# Substitutions in a nanobody directed at a PepSY domain-containing protein

The target is a PepSY domain-containing protein from Alphaproteobacteria.

Target sequence: MRNVLIAAAALGLLATPTMVQAQDPVTEEQAISIAERHGMVRLKDVDREDYGWEVEGWTADGREIEVEINHDGTVREIDIDDD

Starting nanobody sequence, numbered sequentially along the chain: QVQLVESGGGLVQAGGSLRLSCVVSGSIFPIYTLGWYRQAPGKQRELVAAILISGILRYVDSVKGRFTISKDNAKKTVYLQMNSLKPEDTADYFCNLNQYGGGYSEVWGQGTQVTVSS

The predicted pose of the binder on its target:
Amino acid sequence: MRNVLIAAAALGLLATPTMVQAQDPVTEEQAISIAERHGMVRLKDVDREDYGWEVEGWTADGREIEVEINHDGTVREIDIDDD
Amino acid sequence: QVQLVESGGGLVQAGGSLRLSCVVSGSIFPIYTLGWYRQAPGKQRELVAAILISGILRYVDSVKGRFTISKDNAKKTVYLQMNSLKPEDTADYFCNLNQYGGGYSEVWGQGTQVTVSS
């Protein structure tokens, strides 16, 4: 039982895009949900980009956040303004 | 066109409770967020609580454990249950809707005043 927990559950689930089918690109709604998991509470704008999606919004403490999301659902970059 | 109408504000003693309501009228997109914000005199408007697209509930730290956001889809109403109120909670409280799917749009209500006396 301990050996089963080491490899499969921790690495596979956390490292793979659980929101995105492996063959299909991330949708707009999925991109927004990914940004929400990274701290966005209020959407400002969402743009389709060559790499995937750029999601802009605000965090709970009012800072602006930008999340760049690849077509496969992985996060390309997160930029949160200092305050 | 979407409209938000808040109610339930008023004057309450510290330690008391209030329940704010926000009625959503009009046609909304299937993908939306709902939230409560507040603004005290001389301060910027701040998040109080939100229901995110993912279904996650978010609260500002100062209200965690005291305030609860909820919604009733049949009544198209968002609630903010405010317990253990403090003078610091005194503010105008605004309902907010963000919606997506035909372009982004954001709607604010006109606000409801909450005054907590010590």

All structures, and the effect of each sequence change, are computed predictions rather than measurements.

(1) The first mutant carries Ser54→Asn in the binder's CDR2, where serine hydrogen-bonds to target Glu36 through both backbone and side chain. This substitution is expected to lower affinity. The mutant cannot be placed reliably on the target, but a plausible reason is that the longer amide fails to reproduce the hydroxyl's bonding geometry. The starting design remains the current lead.

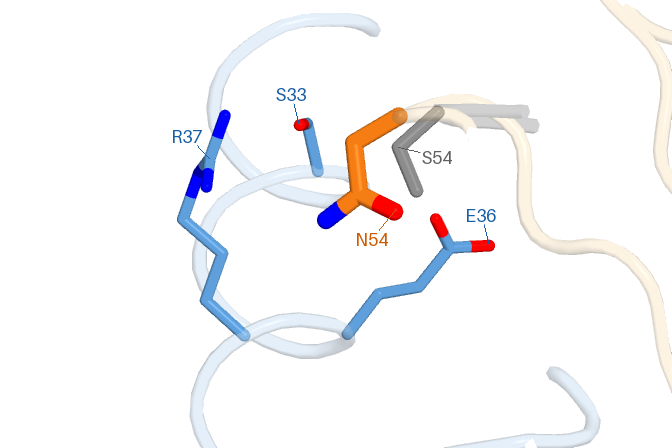
Binder Ser54→Asn beside target Ser33, Glu36 and Arg37, with the old side chain gray, the new one orange and target residues blue. Dashes in these pictures mark polar contacts in a single prediction; the text follows the consensus of the predictions, so the two can differ.

(2) Arg58→Met in CDR2 and Tyr100→Trp in CDR3 replace binder residues that rest against target Val41 and Ile32, respectively. The predicted hold on the target is about the same, and neither substitution is kept. Methionine preserves the Val41 contact, suggesting that this contact needs no charge. Tryptophan hydrogen-bonds to target Glu28 and lies against Glu28, Leu43, Asp45 and Val46, yet this broader footprint brings the pair no evident gain.

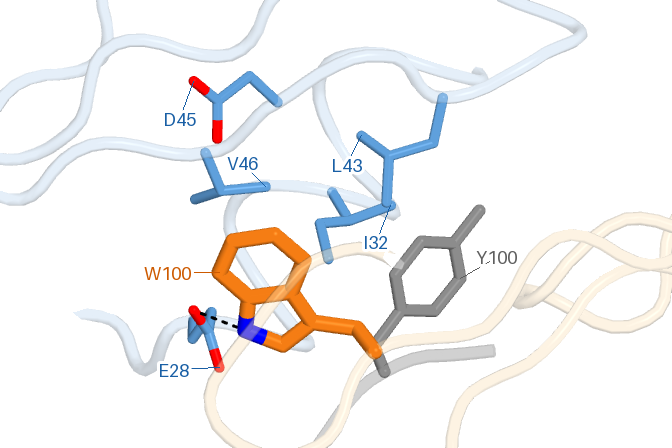
Binder Tyr100→Trp with target Glu28, Ile32, Leu43, Asp45 and Val46.

(3) Leu52→Ser alters a binder CDR2 residue that sits against target Glu36 and Val41. So edited, the nanobody is predicted to bind less strongly, and the current lead stands. No dependable binding geometry emerges. Serine is probably too short and polar to cover the valine and the aliphatic part of the glutamate as leucine does.

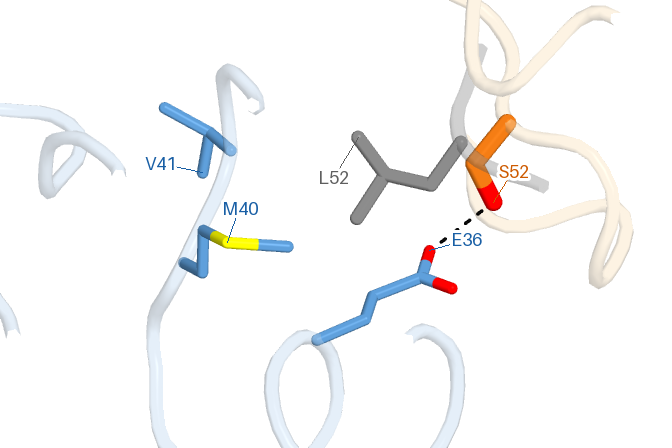
Binder Leu52→Ser with target Glu36, Met40 and Val41.

(4) Ile31→Asn replaces a binder CDR1 residue touching target Glu29, while Leu52→Arg replaces the leucine against target Glu36 and Val41. With both swapped in, the nanobody ends up a far weaker binder in the prediction, and the pair is dropped. The new contacts are uncertain. Both substitutions exchange a hydrophobic side chain for a polar or charged one, which may spoil packing, although their shares cannot be separated here.

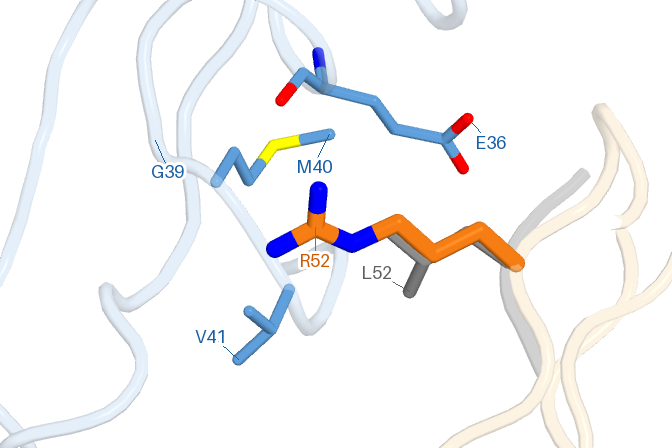
Binder Leu52→Arg, laid onto the earlier design's pose, with target Glu36, Gly39, Met40 and Val41.

(5) Ile31→Asn is now paired with Ser54→Tyr, altering the binder's contact with target Glu29 and its hydrogen-bonding partner for target Glu36. This form is predicted to grip less tightly than the current lead and is not retained. Its position on the target is unresolved. A tyrosine ring may be too bulky for the serine's site, though the asparagine could also contribute.

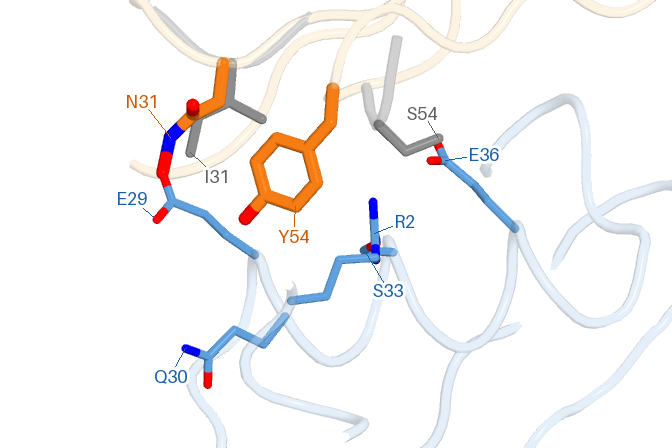
Binder Ser54→Tyr and Ile31→Asn with target Glu29, Gln30, Ser33 and Glu36.

(6) Ile53→Pro changes a binder CDR2 residue that touches target Ile32 and bonds through its backbone to target Glu36. It comes with Glu106→Arg in CDR3, where the glutamate forms a salt bridge with target Arg42. Together they are expected to lower affinity greatly, and both are discarded. With no trustworthy structure, chemistry suggests two possible causes: proline has no backbone amide hydrogen to donate, and arginine sets a like charge opposite Arg42.

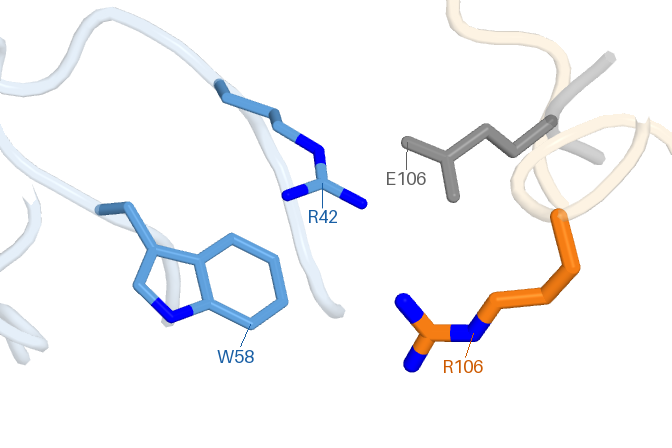
Binder Glu106→Arg, superimposed on the earlier design's pose, with target Arg42 and Trp58.

(7) Ile31→Tyr and Thr33→Ile both lie in the binder's CDR1, where the original isoleucine contacts target Glu29 and the threonine only grazes target Glu36. The predicted hold is far tighter, and this mutant becomes the current lead. Tyr31 keeps the Glu29 contact, while Ile33 reaches target Arg42. Elsewhere, binder Ser54 gains contact with target Ser33, and binder Ile56 with target Arg37. Added nonpolar packing and a closer seating of CDR2 on the target helix may explain the gain, which cannot be assigned to either substitution alone.

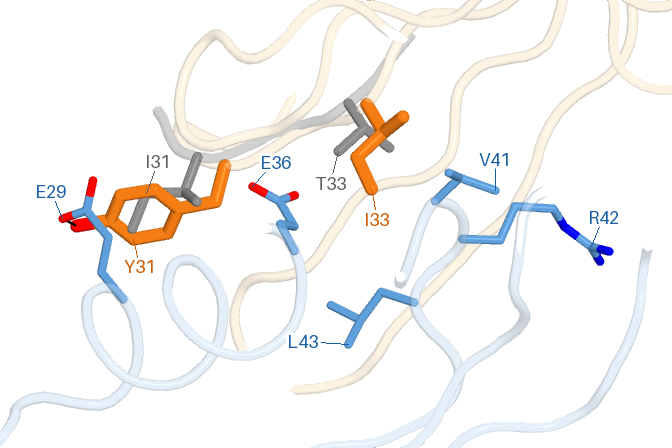
Binder Ile31→Tyr and Thr33→Ile with target Glu29, Glu36, Val41, Arg42 and Leu43.

(8) Tyr31→Pro and Tyr104→Trp replace binder tyrosines in CDR1 and CDR3 that touch target Glu29 and Lys44, respectively. With these substitutions the nanobody is predicted to bind less strongly, so both tyrosines stay. Pro31 still meets Glu29, and Trp104 lies against target Glu28, Ile32, Leu43 and Val46. However, the binder shifts: its Ile53 gains target Glu29, but the newly acquired contacts of its Ser54 and Ile56 disappear, as does a hydrogen bond from its Arg58 to the backbone of target Glu36. The new packing seems to come at the expense of CDR2.

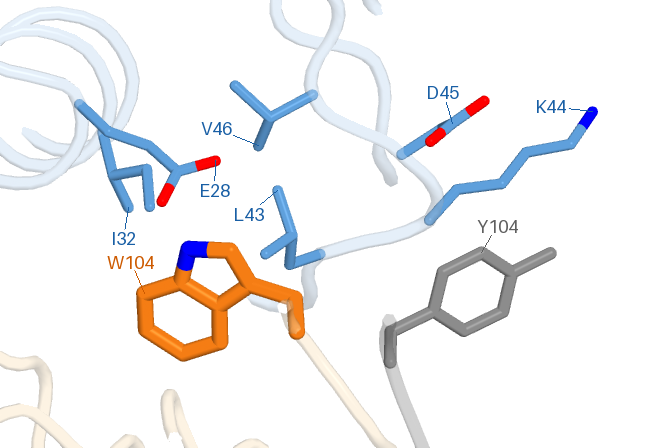
Binder Tyr104→Trp with target Glu28, Ile32, Leu43, Lys44, Asp45 and Val46.

(9) Tyr31→Phe removes the hydroxyl from the binder ring beside target Glu29, and Leu52→Ser shortens the side chain against target Glu36 and Val41. Swapping in both gives a far weaker predicted binder, leaving the current lead unchanged. No reliable arrangement of the complex is found. Since Leu52→Ser alone is unfavorable in mutant 3, it probably accounts for at least part of the loss.

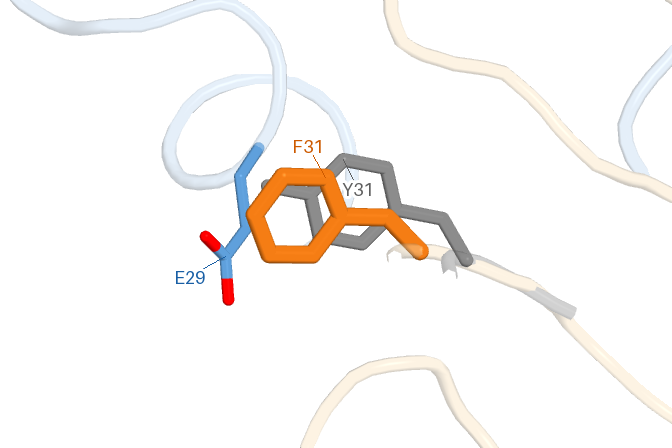
Binder Tyr31→Phe beside target Glu29.

(10) Leu52→Arg is made by itself, again replacing the binder leucine that covers target Glu36 and Val41. The arginine form is predicted to grip far less tightly and is set aside. Its contacts cannot be assigned with confidence. Although a nearby glutamate might seem to invite a positive charge, the site appears to need a compact nonpolar side chain.

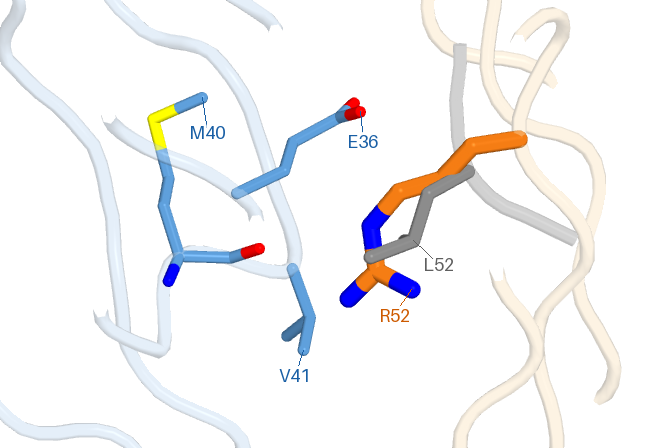
Binder Leu52→Arg, laid onto the earlier design's pose, with target Glu36, Met40 and Val41.

(11) Ser54→Gly removes the side chain of a binder residue that touches target Ser33 and hydrogen-bonds to target Glu36. The substitution is expected to lower affinity sharply, and serine is retained. The bound geometry is uncertain, but glycine lacks the hydroxyl and may make the loop more flexible. Together with the asparagine and tyrosine mutants, this suggests a need for a small hydrogen-bonding side chain.

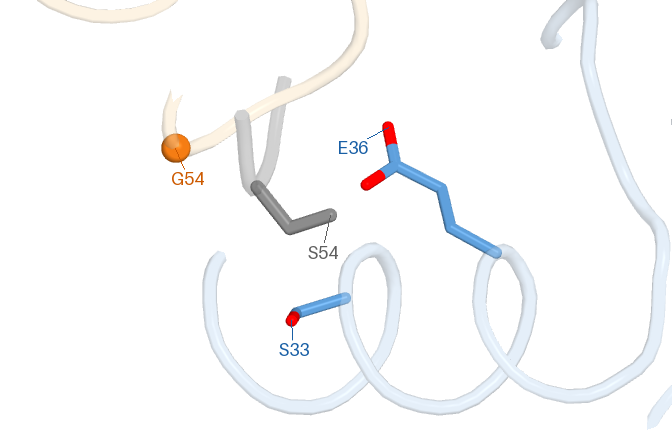
Binder Ser54→Gly with target Ser33 and Glu36.

(12) Leu52→Gly and Ile56→Phe alter the binder's CDR2, where the leucine meets target Glu36 and Val41 and the isoleucine meets target Arg37. The computed hold is far looser, and neither is kept. Gly52 scarcely reaches Glu36, and Phe56 finds no consistent partner. Binder Ser54 loses target Ser33 and its hydrogen bonds to Glu36. New contacts from binder Ile53 to target Glu29 and Ser33, and from binder Trp108 to target Arg42, apparently cannot make up for this disruption.

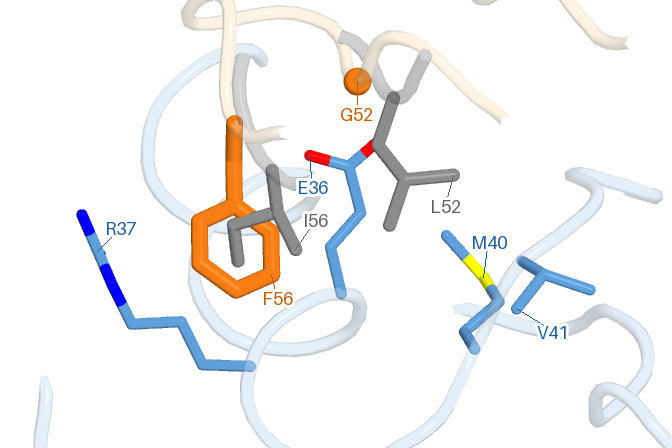
Binder Leu52→Gly and Ile56→Phe with target Glu36, Arg37, Met40 and Val41.

(13) Tyr31→Arg replaces the binder's CDR1 ring that rests on target Glu29. So edited, the nanobody is predicted to bind more strongly, and it becomes the current lead. Arg31 keeps the packing against Glu29 and adds salt bridges to target Glu28 and Glu29. The likely benefit is charge complementarity: the long side chain preserves contact while delivering a positive group to the acidic end of the helix.

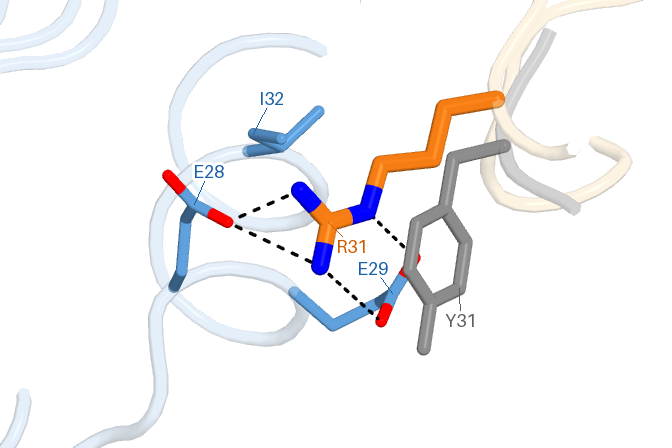
Binder Tyr31→Arg with target Glu28, Glu29 and Ile32.

(14) Leu52→Phe puts an aromatic ring in place of the binder leucine against target Glu36 and Val41. With this swap the nanobody ends up a far weaker predicted binder, so leucine stays. The mutant has no well-defined placement. Since phenylalanine is also hydrophobic, the site probably selects for size and shape as well as nonpolar character.

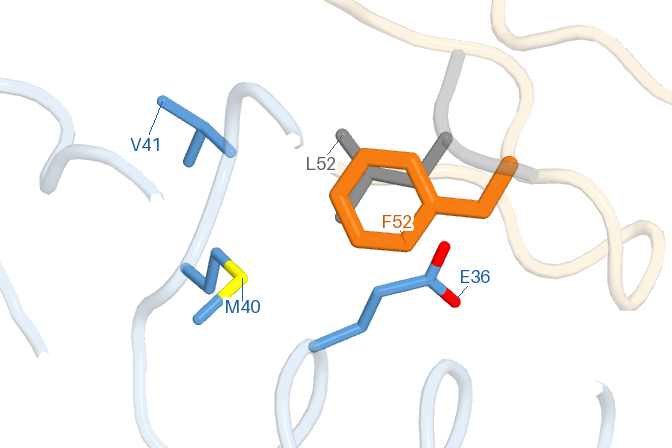
Binder Leu52→Phe with target Glu36, Met40 and Val41.

(15) Arg31→Gly replaces the binder residue bridging to target Glu28 and Glu29, while Leu52→Ile moves the branch point of the side chain against target Glu36 and Val41. This form is predicted to grip far less tightly and is not carried forward. Gly31 makes no stable contact, and Ile52 touches Glu36 but no longer Val41. Binder Ile33 loses target Arg42, and binder Ser54 loses target Ser33 and its side-chain bond to Glu36. Binder Tyr37, Ile53 and Tyr100 gain packing against target Arg42, Glu36 and Glu28, respectively. The missing salt bridges and altered CDR2 fit may both contribute.

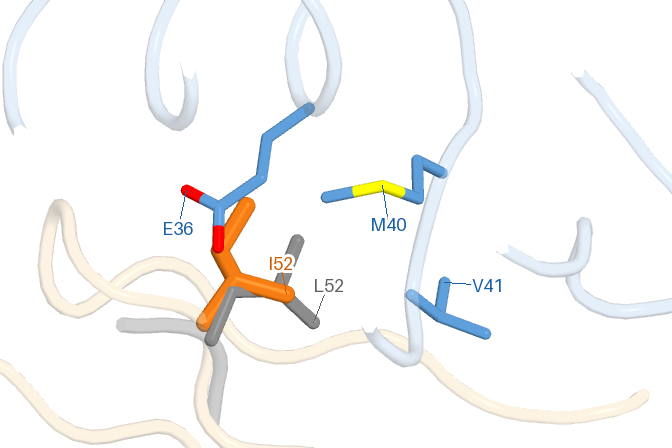
Binder Leu52→Ile with target Glu36, Met40 and Val41.

(16) Ile53→Phe and Ile56→Tyr introduce rings into the binder's CDR2. In the current lead, Ile53 contacts target Ile32 and Leu43 and bonds through its backbone to target Glu36, while Ile56 lies against target Glu36 and Arg37. The pair is expected to lower affinity and is dropped. Phe53 keeps the backbone bond and Ile32 but trades Leu43 for target Glu29, and Tyr56 has no lasting contact. Binder Ser54 also loses target Ser33, and binder Tyr100 loses its packing and hydrogen bond with target Asp45. The larger rings may unsettle the interface beyond their own loop.

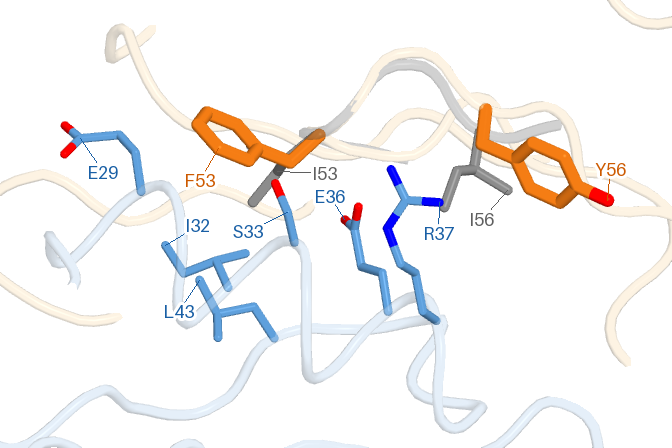
Binder Ile53→Phe and Ile56→Tyr with target Glu29, Ile32, Ser33, Glu36, Arg37 and Leu43.

(17) Ile56→Glu places a carboxylate where the binder's isoleucine touches target Glu36 and Arg37. The modelled hold is looser, and the current lead stands. Glu56 forms no persistent contact, not even a salt bridge with Arg37. Binder Arg31 loses its bridge to target Glu28, and binder Ile33 and Ser54 lose target Arg42 and Ser33, respectively. In exchange, binder Tyr37 meets target Arg42, and binder Ile53 and Tyr100 meet target Glu29. Lost aliphatic packing is a likely cause, perhaps compounded by repulsion from Glu36.

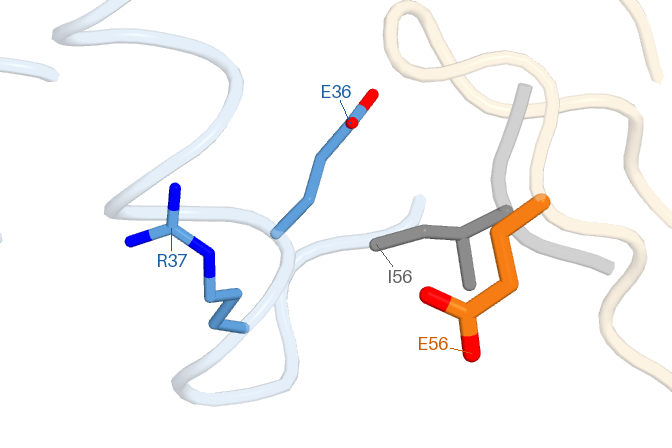
Binder Ile56→Glu with target Glu36 and Arg37.

(18) Ile33→Val shortens the binder's CDR1 residue against target Arg42. It comes with Asn98→Phe in CDR3, where asparagine touches target Arg42 and Leu43 and hydrogen-bonds to the Leu43 backbone. With both substitutions the nanobody is predicted to bind far more strongly, and it becomes the current lead. Val33 only brushes target Val41, while Phe98 lies against target Arg42 and Trp58. Binder Arg31 moves its packing from target Glu29 to Glu28 and Ile32. Binder Tyr100 gains target Lys44 but loses a hydrogen bond to the backbone of target Val46, and binder Tyr104 loses target Leu43. An aromatic ring suits both arginine and tryptophan, and the smaller valine may give it room, but neither substitution is tested alone.

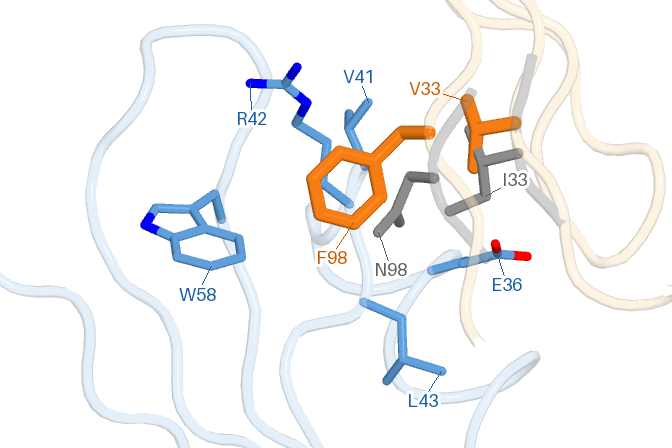
Binder Asn98→Phe and Ile33→Val with target Glu36, Val41, Arg42, Leu43 and Trp58.

Mutant 18 is the best design overall and is predicted to bind far more strongly than the starting nanobody. Its net substitutions are Ile31→Arg, Thr33→Val and Asn98→Phe.

Final sequence: QVQLVESGGGLVQAGGSLRLSCVVSGSIFPRYVLGWYRQAPGKQRELVAAILISGILRYVDSVKGRFTISKDNAKKTVYLQMNSLKPEDTADYFCNLFQYGGGYSEVWGQGTQVTVSS

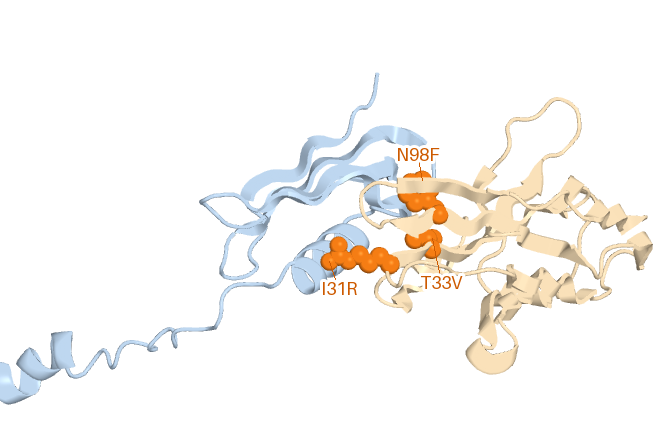
The whole final complex, with the target pale blue, the binder pale orange and the side chains that differ from the start as orange spheres.

The predictions favor a binder whose CDR2 fits closely around target Glu36. That means leucine at position 52 to reach target Val41, serine at 54 for hydrogen bonding, and isoleucines at 53 and 56 against the helix, with the backbone at 53 free to bond to Glu36. In CDR1 they favor arginine at 31, facing target Glu28 and Glu29. Against the target's strands they favor phenylalanine at binder position 98, beside target Arg42 and Trp58, in combination with valine at 33.

Other binder residues complete the modelled interface, although none is varied alone. Leu47 covers target Val41 and Ala60, Arg58 bonds to the backbone of target Glu36, Tyr100 lies along target Leu43 to Val46, Tyr104 meets target Lys44 and Trp58, and Glu106 pairs with target Arg42.

The predictions argue most clearly against serine, arginine or phenylalanine at binder position 52, glycine or asparagine at 54, and glutamate at 56. Paired substitutions also counsel caution with proline at 31 or 53, aromatic rings at 53 and 56, and charge reversal at 106. New contacts elsewhere are not favored when they come at the cost of CDR2's fit on the helix.